# A nanobody interface with a putative pterin-4-alpha-carbinolamine dehydratase

The starting design is a nanobody that rests its framework, CDR2 and CDR3 against helices of the target, a putative pterin-4-alpha-carbinolamine dehydratase.

Target sequence: MSERLSEETRGPLLGPLFANGWAMVDGRDAIAKTFAFDNFVEAMGWMMRVAIWAEKWNHHPEWSNVYGKVAVVLTTHDVDGLSALDAKLARKMDSLC

Starting design: EVQLVESGGGVVQPGRSLRLSCAASGFRISDTTMSWVRQAPGKGLEWIGDISARGNTLYNPSLKSLVTISRDDSTNTLYLQMNSLRAEDTAIYYCAKYDDDDYSIDLLWGKGTLVTVSS

Here is the predicted structure of the unmutated complex.
């Protein structure tokens, strides 16, 4: 069962993501980042690699793709906010670039 | 058994520099992301920076000019160099290893080393 990140532990789990280009979404307990790739095929390839992990963890992003850009939002609807799975998937997205 | 032992803390005067060490055992620090985190009195945990398995560093933007993370793979030791110390840098400093399993992520850290910046 996912739990909402506590105020005490949010810093260590989210800090690295903020330093790596993630940001809070205004008005939501959610994080966002836009990934940029050289072309559509590269964006698609990255999205498919992410999808393998998203499906394995049963945790899927809110995302859209236009040409070489993929706009991503992560949050956990069951807890109406950020959970450890959001941080985990965000880290995986960054590592797969 | 994974163990992390921080050392090098103590009382230092403002404006001085200090280097902290973290001796790791039970795993190789070059195989995972390692972090430095601190907790000032009465405050929550603050992330200082990371060093990746490949050696790339990432820092808290508010601390970037004041800290440097490095490691020595031959001694399995992580370092935190801190410069221009101020009273607000008084904290317990922890090194940490990411513990990333199939359905969770967490940080494993040691007992910490106390740094007190005082005149």
């Amino acid at each position: 069962m996912s739990e909402r990140l506590s105020e005490e532990t949010r810093g260590p789990l989210l800090g690295p993501l903020f330093a790596n280009g993630w940001a809070m979404v205004d008005g939501r307990d959610a994080i966002a980042k836009t990934f940029a790739f050289d072309n559509f095929v590269e964006a698609m390839g990255w999205m498919m690699r992410v999808a393998i992990w998203a499906e394995k963890w049963n945790h899927h992003p809110e995302w859209s793709n236009v040409y070489g850009k993929v706009a991503v939002v992560l949050t956990t609807h069951d807890v109406d906010g950020l959970s450890a799975l959001d941080a985990k998937l965000a880290r995986k997205m960054d590592s797969l670039c | 058994e994974v163990q992390l032992v921080e050392s090098g803390g103590g009382v230092v005067q403002p404006g001085r520099s200090l280097r902290l060490s973290c001796a790791a055992s039970g795993f190789r620090i070059s195989d995972t992301t390692m972090s430095w985190v601190r907790q000032a009195p009465g405050k929550g945990l603050e992330w200082i920076g990371d060093i990746s398995a490949r050696g790339n560093t990432l820092y808290n933007p508010s601390l970037k000019s004041l800290v440097t993370i490095s490691r020595d793979d031959s001694t399995n030791t992580l370092y935190l160099q801190m410069n221009s110390l101020r009273a607000e840098d008084t904290a317990i400093y922890y090194c940490a290893k990411y513990d990333d399993d199939d359905y969770s992520i967490d940080l494993l850290w040691g007992k910490g080393t106390l740094v007190t910046v005082s005149s």

Numbering is sequential along each chain and follows no antibody scheme. The binder's Leu45, Trp47, Asp50, Leu58 and Leu107 cover a nonpolar patch formed by target Pro12, Gly15, Pro16 and Ala19. In CDR3, Tyr98 lies against target Arg91, and Ile105 against target Ala84, Lys88 and Arg91. Binder Asp100 and Asp102 form salt bridges with target Lys88 and Lys56, respectively, while the backbone at binder Asp101 and Ser104 hydrogen-bonds to that same Lys88.

All structures and effects on binding are computed, with outcomes judged from predicted interfaces rather than measured. Each mutant is made from and compared with the template, the best design so far.

## CDR3 and the basic surface

Asp102Glu/Ser104Asp leaves the modelled interface about the same, and the starting design remains the template. Position 102 loses its salt bridge to target Lys56 and only grazes target Trp57 and Lys88. Position 104 keeps its backbone hydrogen bond, and binder Trp109 gains a contact with target Pro12, which may offset the loss.

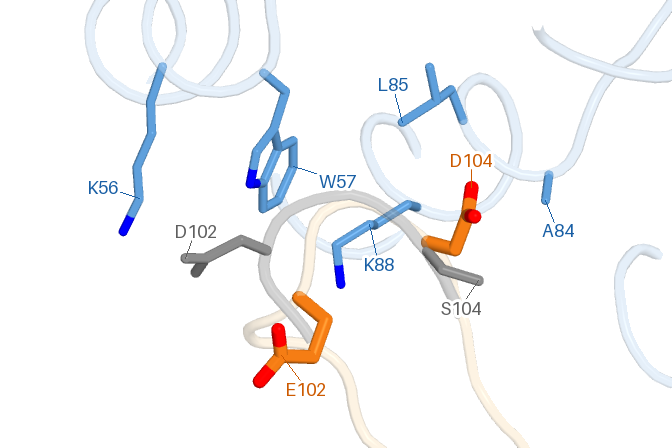
Asp102Glu/Ser104Asp near target Lys56, Trp57 and Lys88, with old side chains gray, new ones orange and target residues blue. Only one of the repeated predictions is pictured each time, with dashes for its possible hydrogen bonds; the discussion ignores those that don't recur across predictions.

With Leu58Asn/Tyr98Lys/Asp100Gln, the modelled interface deteriorates sharply. No reliable pose emerges, so any explanation rests on the old contacts. The edits remove the charge paired with target Lys88, put a positive charge near target Arg91 and make a nonpolar contact polar, and each could contribute.

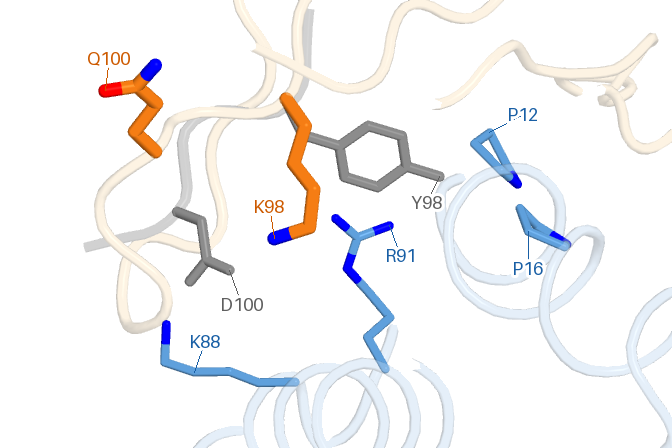
Tyr98Lys/Asp100Gln laid onto the template's pose, with target Pro16, Lys88 and Arg91.

Tyr98Glu/Ile105Glu also causes a large deterioration, and the binder cannot be placed with confidence. Acids might seem suited to target Lys88 and Arg91, but both replaced residues provide packing there. Lysine and arginine have long hydrocarbon stems, which glutamate probably covers poorly.

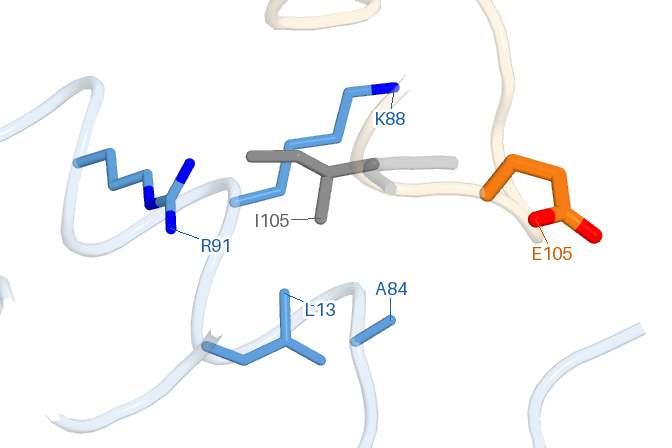
Ile105Glu among target Leu13, Ala84, Lys88 and Arg91.

For Leu58Lys/Tyr98Trp/Ile105Leu, the modelled interface deteriorates greatly, with no dependable pose. The two CDR3 edits keep aromatic and aliphatic side chains at positions that faced target Arg91, whereas lysine adds charge where leucine covered target Pro16 and Ala19. That is the largest chemical change, although this mutant does not isolate it.

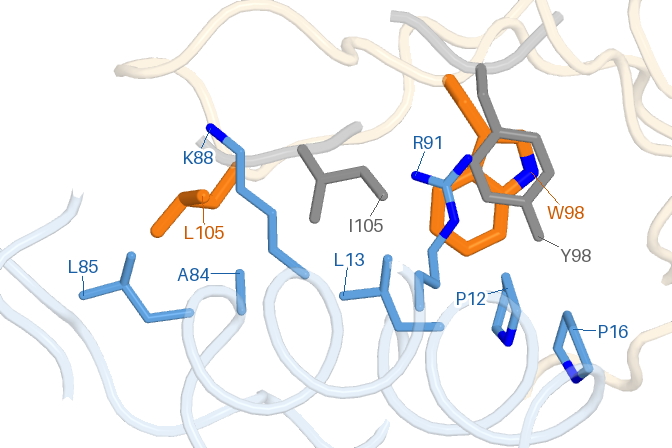
Ile105Leu/Tyr98Trp beside target Leu13, Pro16, Lys88 and Arg91.

## CDR2 and CDR3 across the two patches

Asp50Pro/Asp101Trp makes the modelled interface much worse and leaves the pose uncertain. Asp50 originally touches target Pro16, and the Asp101 backbone bonds to target Lys88. Proline may distort the strand leading into CDR2, while tryptophan removes a negative charge and adds bulk near the lysine.

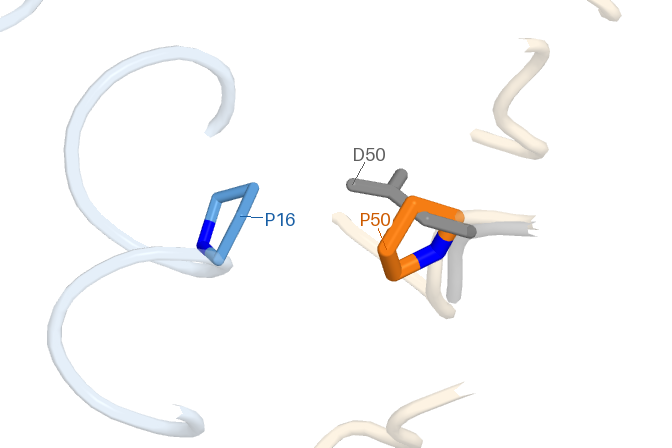
Asp50Pro laid onto the template's pose, next to target Pro16.

A large deterioration follows Asp50Arg/Asp101Gln/Tyr103Phe, whose new contacts cannot be assigned. Arginine may be too long for the space by target Pro16, and glutamine removes an acid near target Lys88. Binder Tyr103 only brushes target Leu85 in the template, so the cost of losing its hydroxyl is unclear.

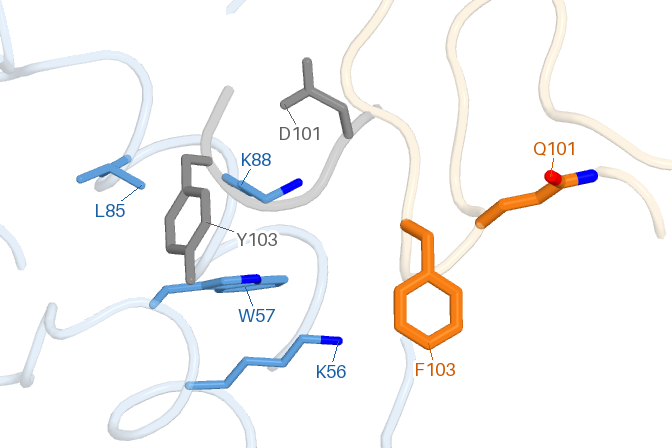
Tyr103Phe/Asp101Gln laid onto the template's pose, with target Trp57, Leu85 and Lys88.

Under Leu58Lys/Asp101Thr, the modelled interface deteriorates and the pose is unresolved. Threonine could in principle keep the backbone bond to target Lys88, though it lacks aspartate's charge. Lysine again replaces the leucine over target Pro16 and Ala19, consistent with a preference for nonpolar cover there.

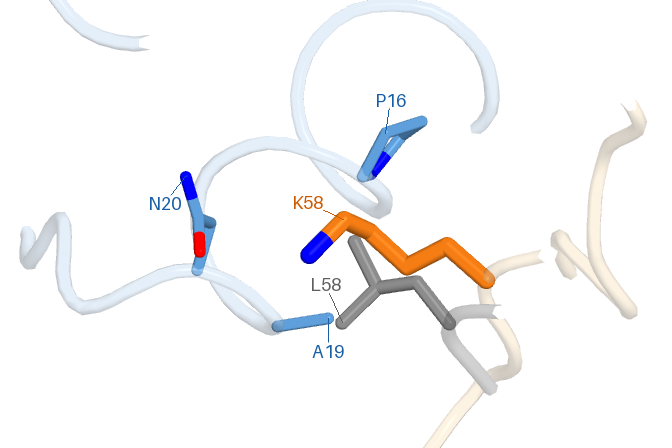
Leu58Lys beside target Pro16, Ala19 and Asn20.

Asp101Tyr/Asp102Tyr/Ile105Glu degrades the modelled interface severely, giving no trustworthy placement. The edits remove the acid paired with target Lys56 and the hydrocarbon resting on target Ala84, Lys88 and Arg91. Where the loop carries its charge may matter, since an acid at 105 does not make up for these changes.

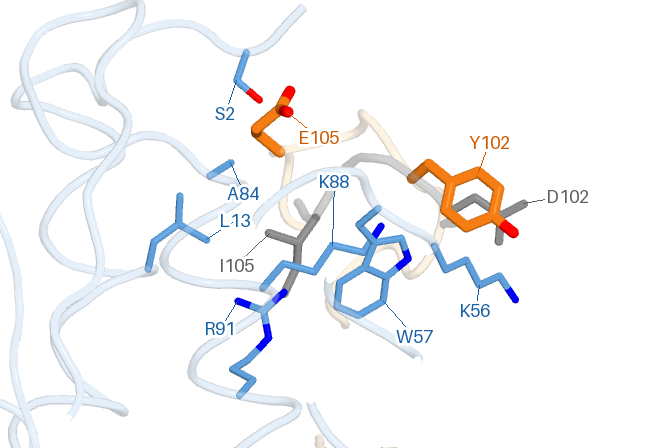
Ile105Glu/Asp102Tyr with target Lys56, Ala84, Lys88 and Arg91.

With Leu58Arg/Asp101Trp/Ile105Ala, the deterioration is again large and the pose indeterminate. Both patches probably suffer, as arginine brings charge to the site facing target Pro16 and Ala19, while alanine offers much less packing against target Lys88 and Arg91. The tryptophan's share cannot be separated.

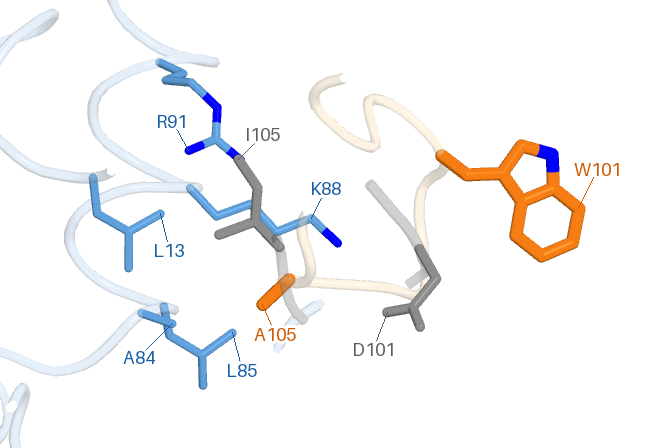
Ile105Ala/Asp101Trp near target Ala84, Leu85, Lys88 and Arg91.

Asp50Arg/Ile105Asp/Leu107Gly yields a far poorer modelled interface without a settled pose. Glycine deletes the side chain that covered target Pro12, aspartate replaces the hydrocarbon by target Ala84, and arginine adds bulk by target Pro16. Lost nonpolar packing is a plausible cause.

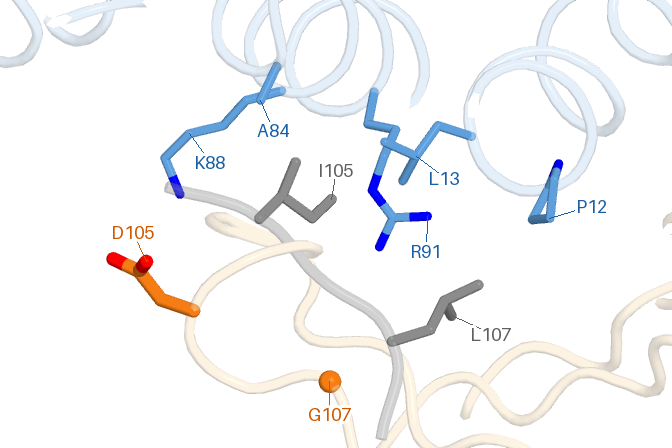
Ile105Asp/Leu107Gly laid onto the template's pose, with target Pro12, Ala84, Lys88 and Arg91.

After Asp50Gly/Ser104Ile, the modelled interface is about as good as before, and the edits are not kept. Gly50 loses the contact with target Pro16, and Ile104 merely skims target Ala84 and Lys88 without the former backbone bond. Binder Asp100 switches its salt bridge from target Lys88 to Arg91, which binder Ile105 no longer touches. Possibly in compensation, binder Tyr98 hydrogen-bonds to the backbone of target Pro12 and binder Leu107 reaches target Leu13.

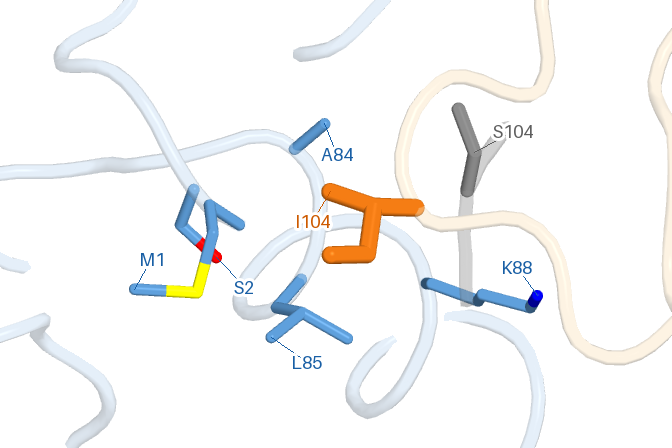
Ser104Ile near target Ala84, Leu85 and Lys88.

## The CDR3 loop around target Lys88

Tyr98Leu/Asp100Pro causes the modelled interface to deteriorate, and its geometry is unreliable. Leucine lacks the ring that lay against target Arg91, and proline cannot form the salt bridge to target Lys88. Proline may also constrain the neighbouring backbone that bonds to this lysine.

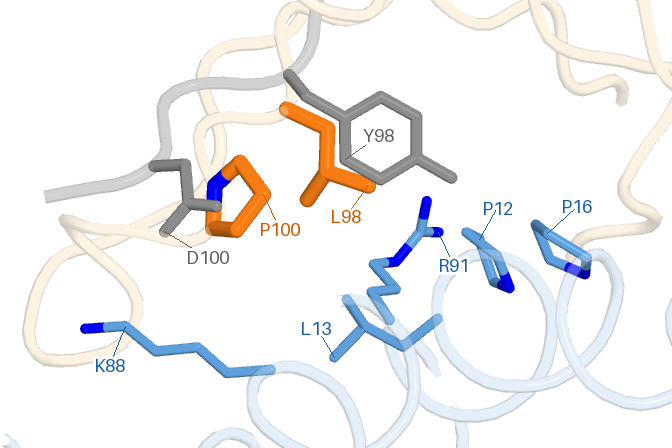
Tyr98Leu/Asp100Pro with target Pro12, Pro16, Lys88 and Arg91.

For Asp100Gly/Asp102Phe/Tyr103Phe, the modelled interface deteriorates steeply, leaving no credible pose. The acids that paired with target Lys88 and Lys56 disappear together, and glycine may loosen the loop. Each bridge has been lost in an earlier mutant without net cost, but those mutants retained the negative charges.

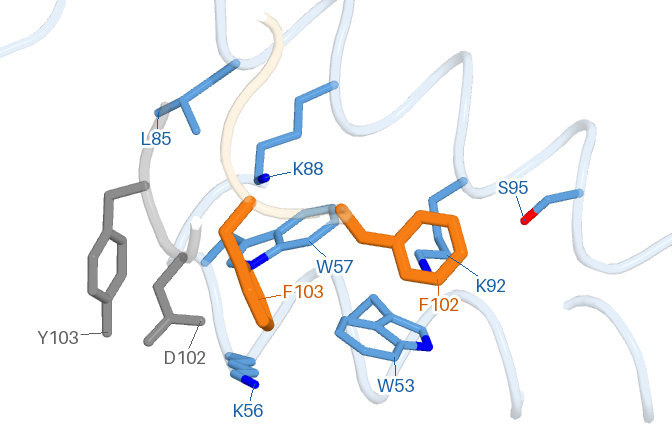
Asp102Phe/Tyr103Phe laid onto the template's pose, with target Lys56, Trp57, Leu85 and Lys88.

Tyr103Ile/Ser104Asp/Leu107Ile worsens the modelled interface and leaves the binder's placement in doubt. Ser104Asp was tolerated alongside Asp102Glu, so suspicion falls on the other edits. One removes the ring near target Leu85, and the other changes the branching of the side chain on target Pro12.

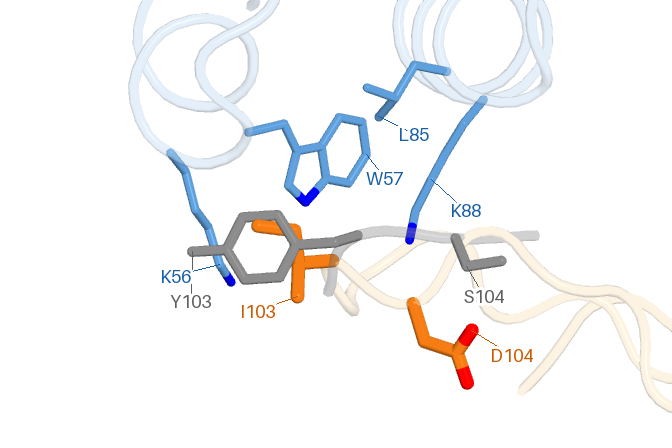
Tyr103Ile/Ser104Asp beside target Lys56, Trp57, Leu85 and Lys88.

With Thr32Ala/Asp99Glu/Asp101Leu, the modelled interface improves, and this mutant becomes the template. Positions 32 and 99 make no persistent target contact before or after, and Leu101 keeps the backbone bond to target Lys88. Elsewhere, binder Tyr98 gains a hydrogen bond to the backbone of target Pro12, binder Trp109 settles against that proline, and binder Asp50 leaves target Pro16. The edited residues' own contacts do not explain the gain, which may reflect a shift in how the binder sits.

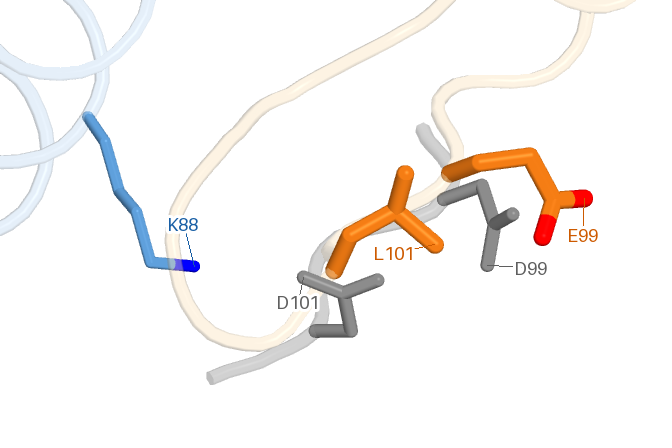
Asp101Leu/Asp99Glu with target Lys88.

## CDR3 packing beside target Arg91

Tyr103Phe/Ile105Thr makes the modelled interface deteriorate strongly, and no pose is dependable. In the new template, Tyr103 rests on target Trp57, and Ile105 on target Lys88 and Arg91. The smaller, more polar threonine probably packs less well, although loss of the tyrosine hydroxyl may also matter.

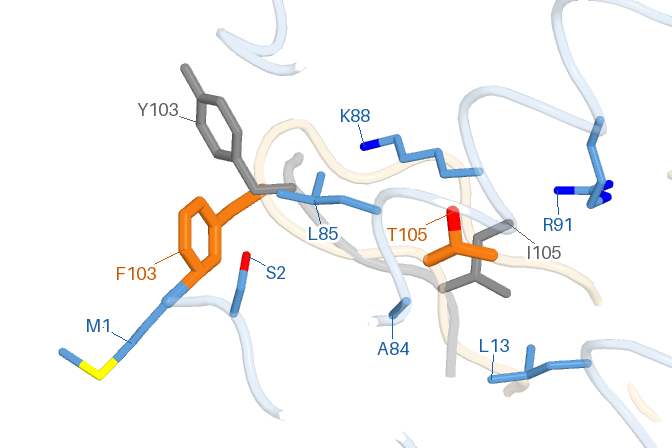
Ile105Thr/Tyr103Phe near target Ala84, Leu85, Lys88 and Arg91.

Tyr98Trp/Ile105Leu improves the modelled interface, and both edits are carried forward. Trp98 trades the hydrogen bond to target Pro12 for packing against target Leu13, Pro16 and Arg91. Leu105 retains target Lys88 and Arg91 and adds Leu13 and Ala87, while binder Asp100 gains a salt bridge to target Arg91. Together the pair appears to fill the space between the helices more completely. Its earlier failure alongside Leu58Lys points to that lysine, though the template also differed.

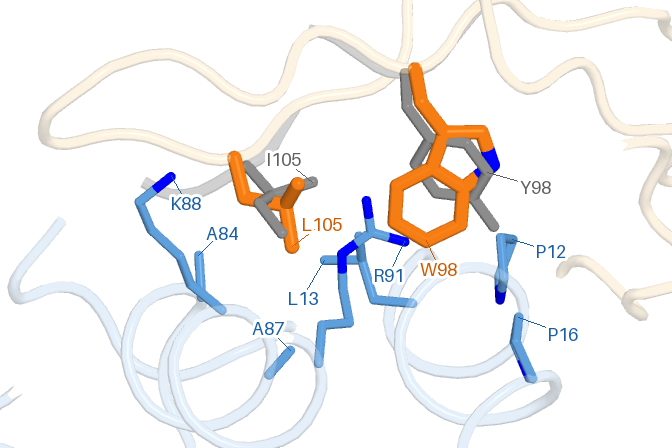
Ile105Leu/Tyr98Trp among target Leu13, Pro16, Ala87, Lys88 and Arg91.

## CDR1, CDR2 and binder position 101

With Ala53Pro/Leu58Lys/Leu101Asp, the modelled interface deteriorates heavily, and the template stands. Where Leu58 covered target Pro16 and Ala19, lysine makes only glancing contact with target Pro16 and Asn20. Position 101 keeps its backbone bond to target Lys88, but binder Tyr103 loses target Trp57. Poorer packing at 58 is a likely cause, although position 53, with no steady contact in either form, could alter the shape of CDR2.

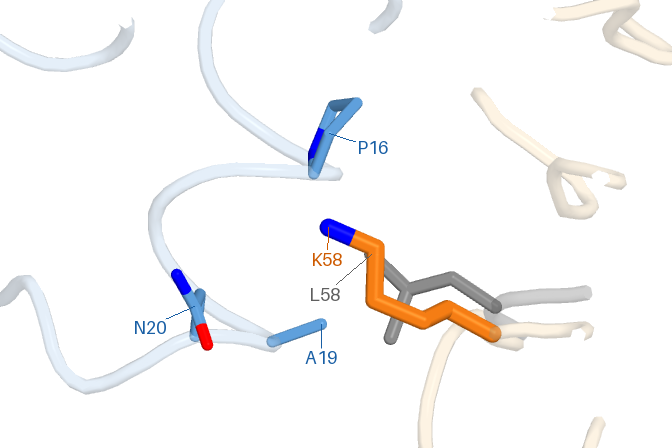
Leu58Lys with target Pro16, Ala19 and Asn20.

For Thr33Glu/Arg54Gly/Leu101Asp, the modelled interface improves, and the mutant becomes the template. Thr33 had no stable partner, whereas Glu33 forms a salt bridge with target Arg91. Position 54 still makes no steady contact, Asp101 keeps the backbone bond to target Lys88, and binder Tyr103 gains target Lys56. The new bridge may help, as may the more negative charge that all three edits bring to a basic site. Leu101Asp alone is therefore unlikely to explain the preceding deterioration.

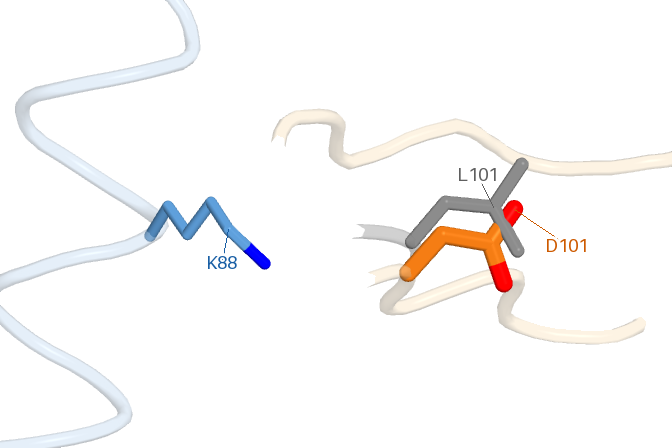
Leu101Asp beside target Lys88.

## The whole interface

This last template is the best design overall, with a confidently predicted interface that is far better than the starting one. It carries Thr32Ala/Thr33Glu/Arg54Gly/Tyr98Trp/Asp99Glu/Ile105Leu, position 101 having returned to aspartate.

Final design: EVQLVESGGGVVQPGRSLRLSCAASGFRISDAEMSWVRQAPGKGLEWIGDISAGGNTLYNPSLKSLVTISRDDSTNTLYLQMNSLRAEDTAIYYCAKWEDDDYSLDLLWGKGTLVTVSS

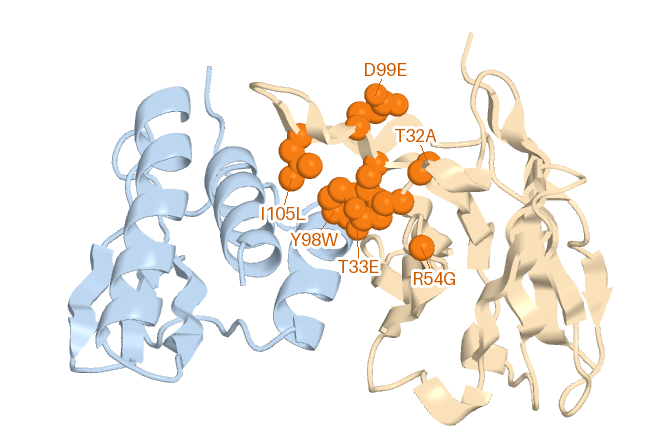
The final complex, with the target pale blue, the binder pale orange and side chains that differ from the start as orange spheres.

The predictions favor nonpolar cover for the target helix running through Pro12 and Ala19. Binder Val37, Leu45, Leu107 and Trp109 surround target Pro12, while binder Trp47 and Leu58 cover target Pro16 and Ala19. At the edge, binder Gln39 and the Leu45 backbone hydrogen-bond to target Glu8. Between the helices, the favored combination is a large aromatic at binder position 98 and leucine at 105, both spanning target Leu13 and Arg91.

Around this packing, the predictions favor acids that reach the target's basic groups: binder Glu33 for Arg91, binder Asp100 for Lys88 and Arg91, and binder Asp102 for Lys56. Binder Tyr103 lies against target Lys56 and Trp57. Positions 101 and 104 hold target Lys88 through their backbones and accept more than one kind of side chain.

The changes to avoid are inferred from combined edits. The predictions disfavor charged or polar residues at binder position 58, small or polar ones at 105, nonaromatic ones at 98, and arginine or proline at 50. They also favor keeping binder Asp100, Tyr103 and Leu107, and placing new acids beside the hydrophobic contacts while leaving those contacts intact.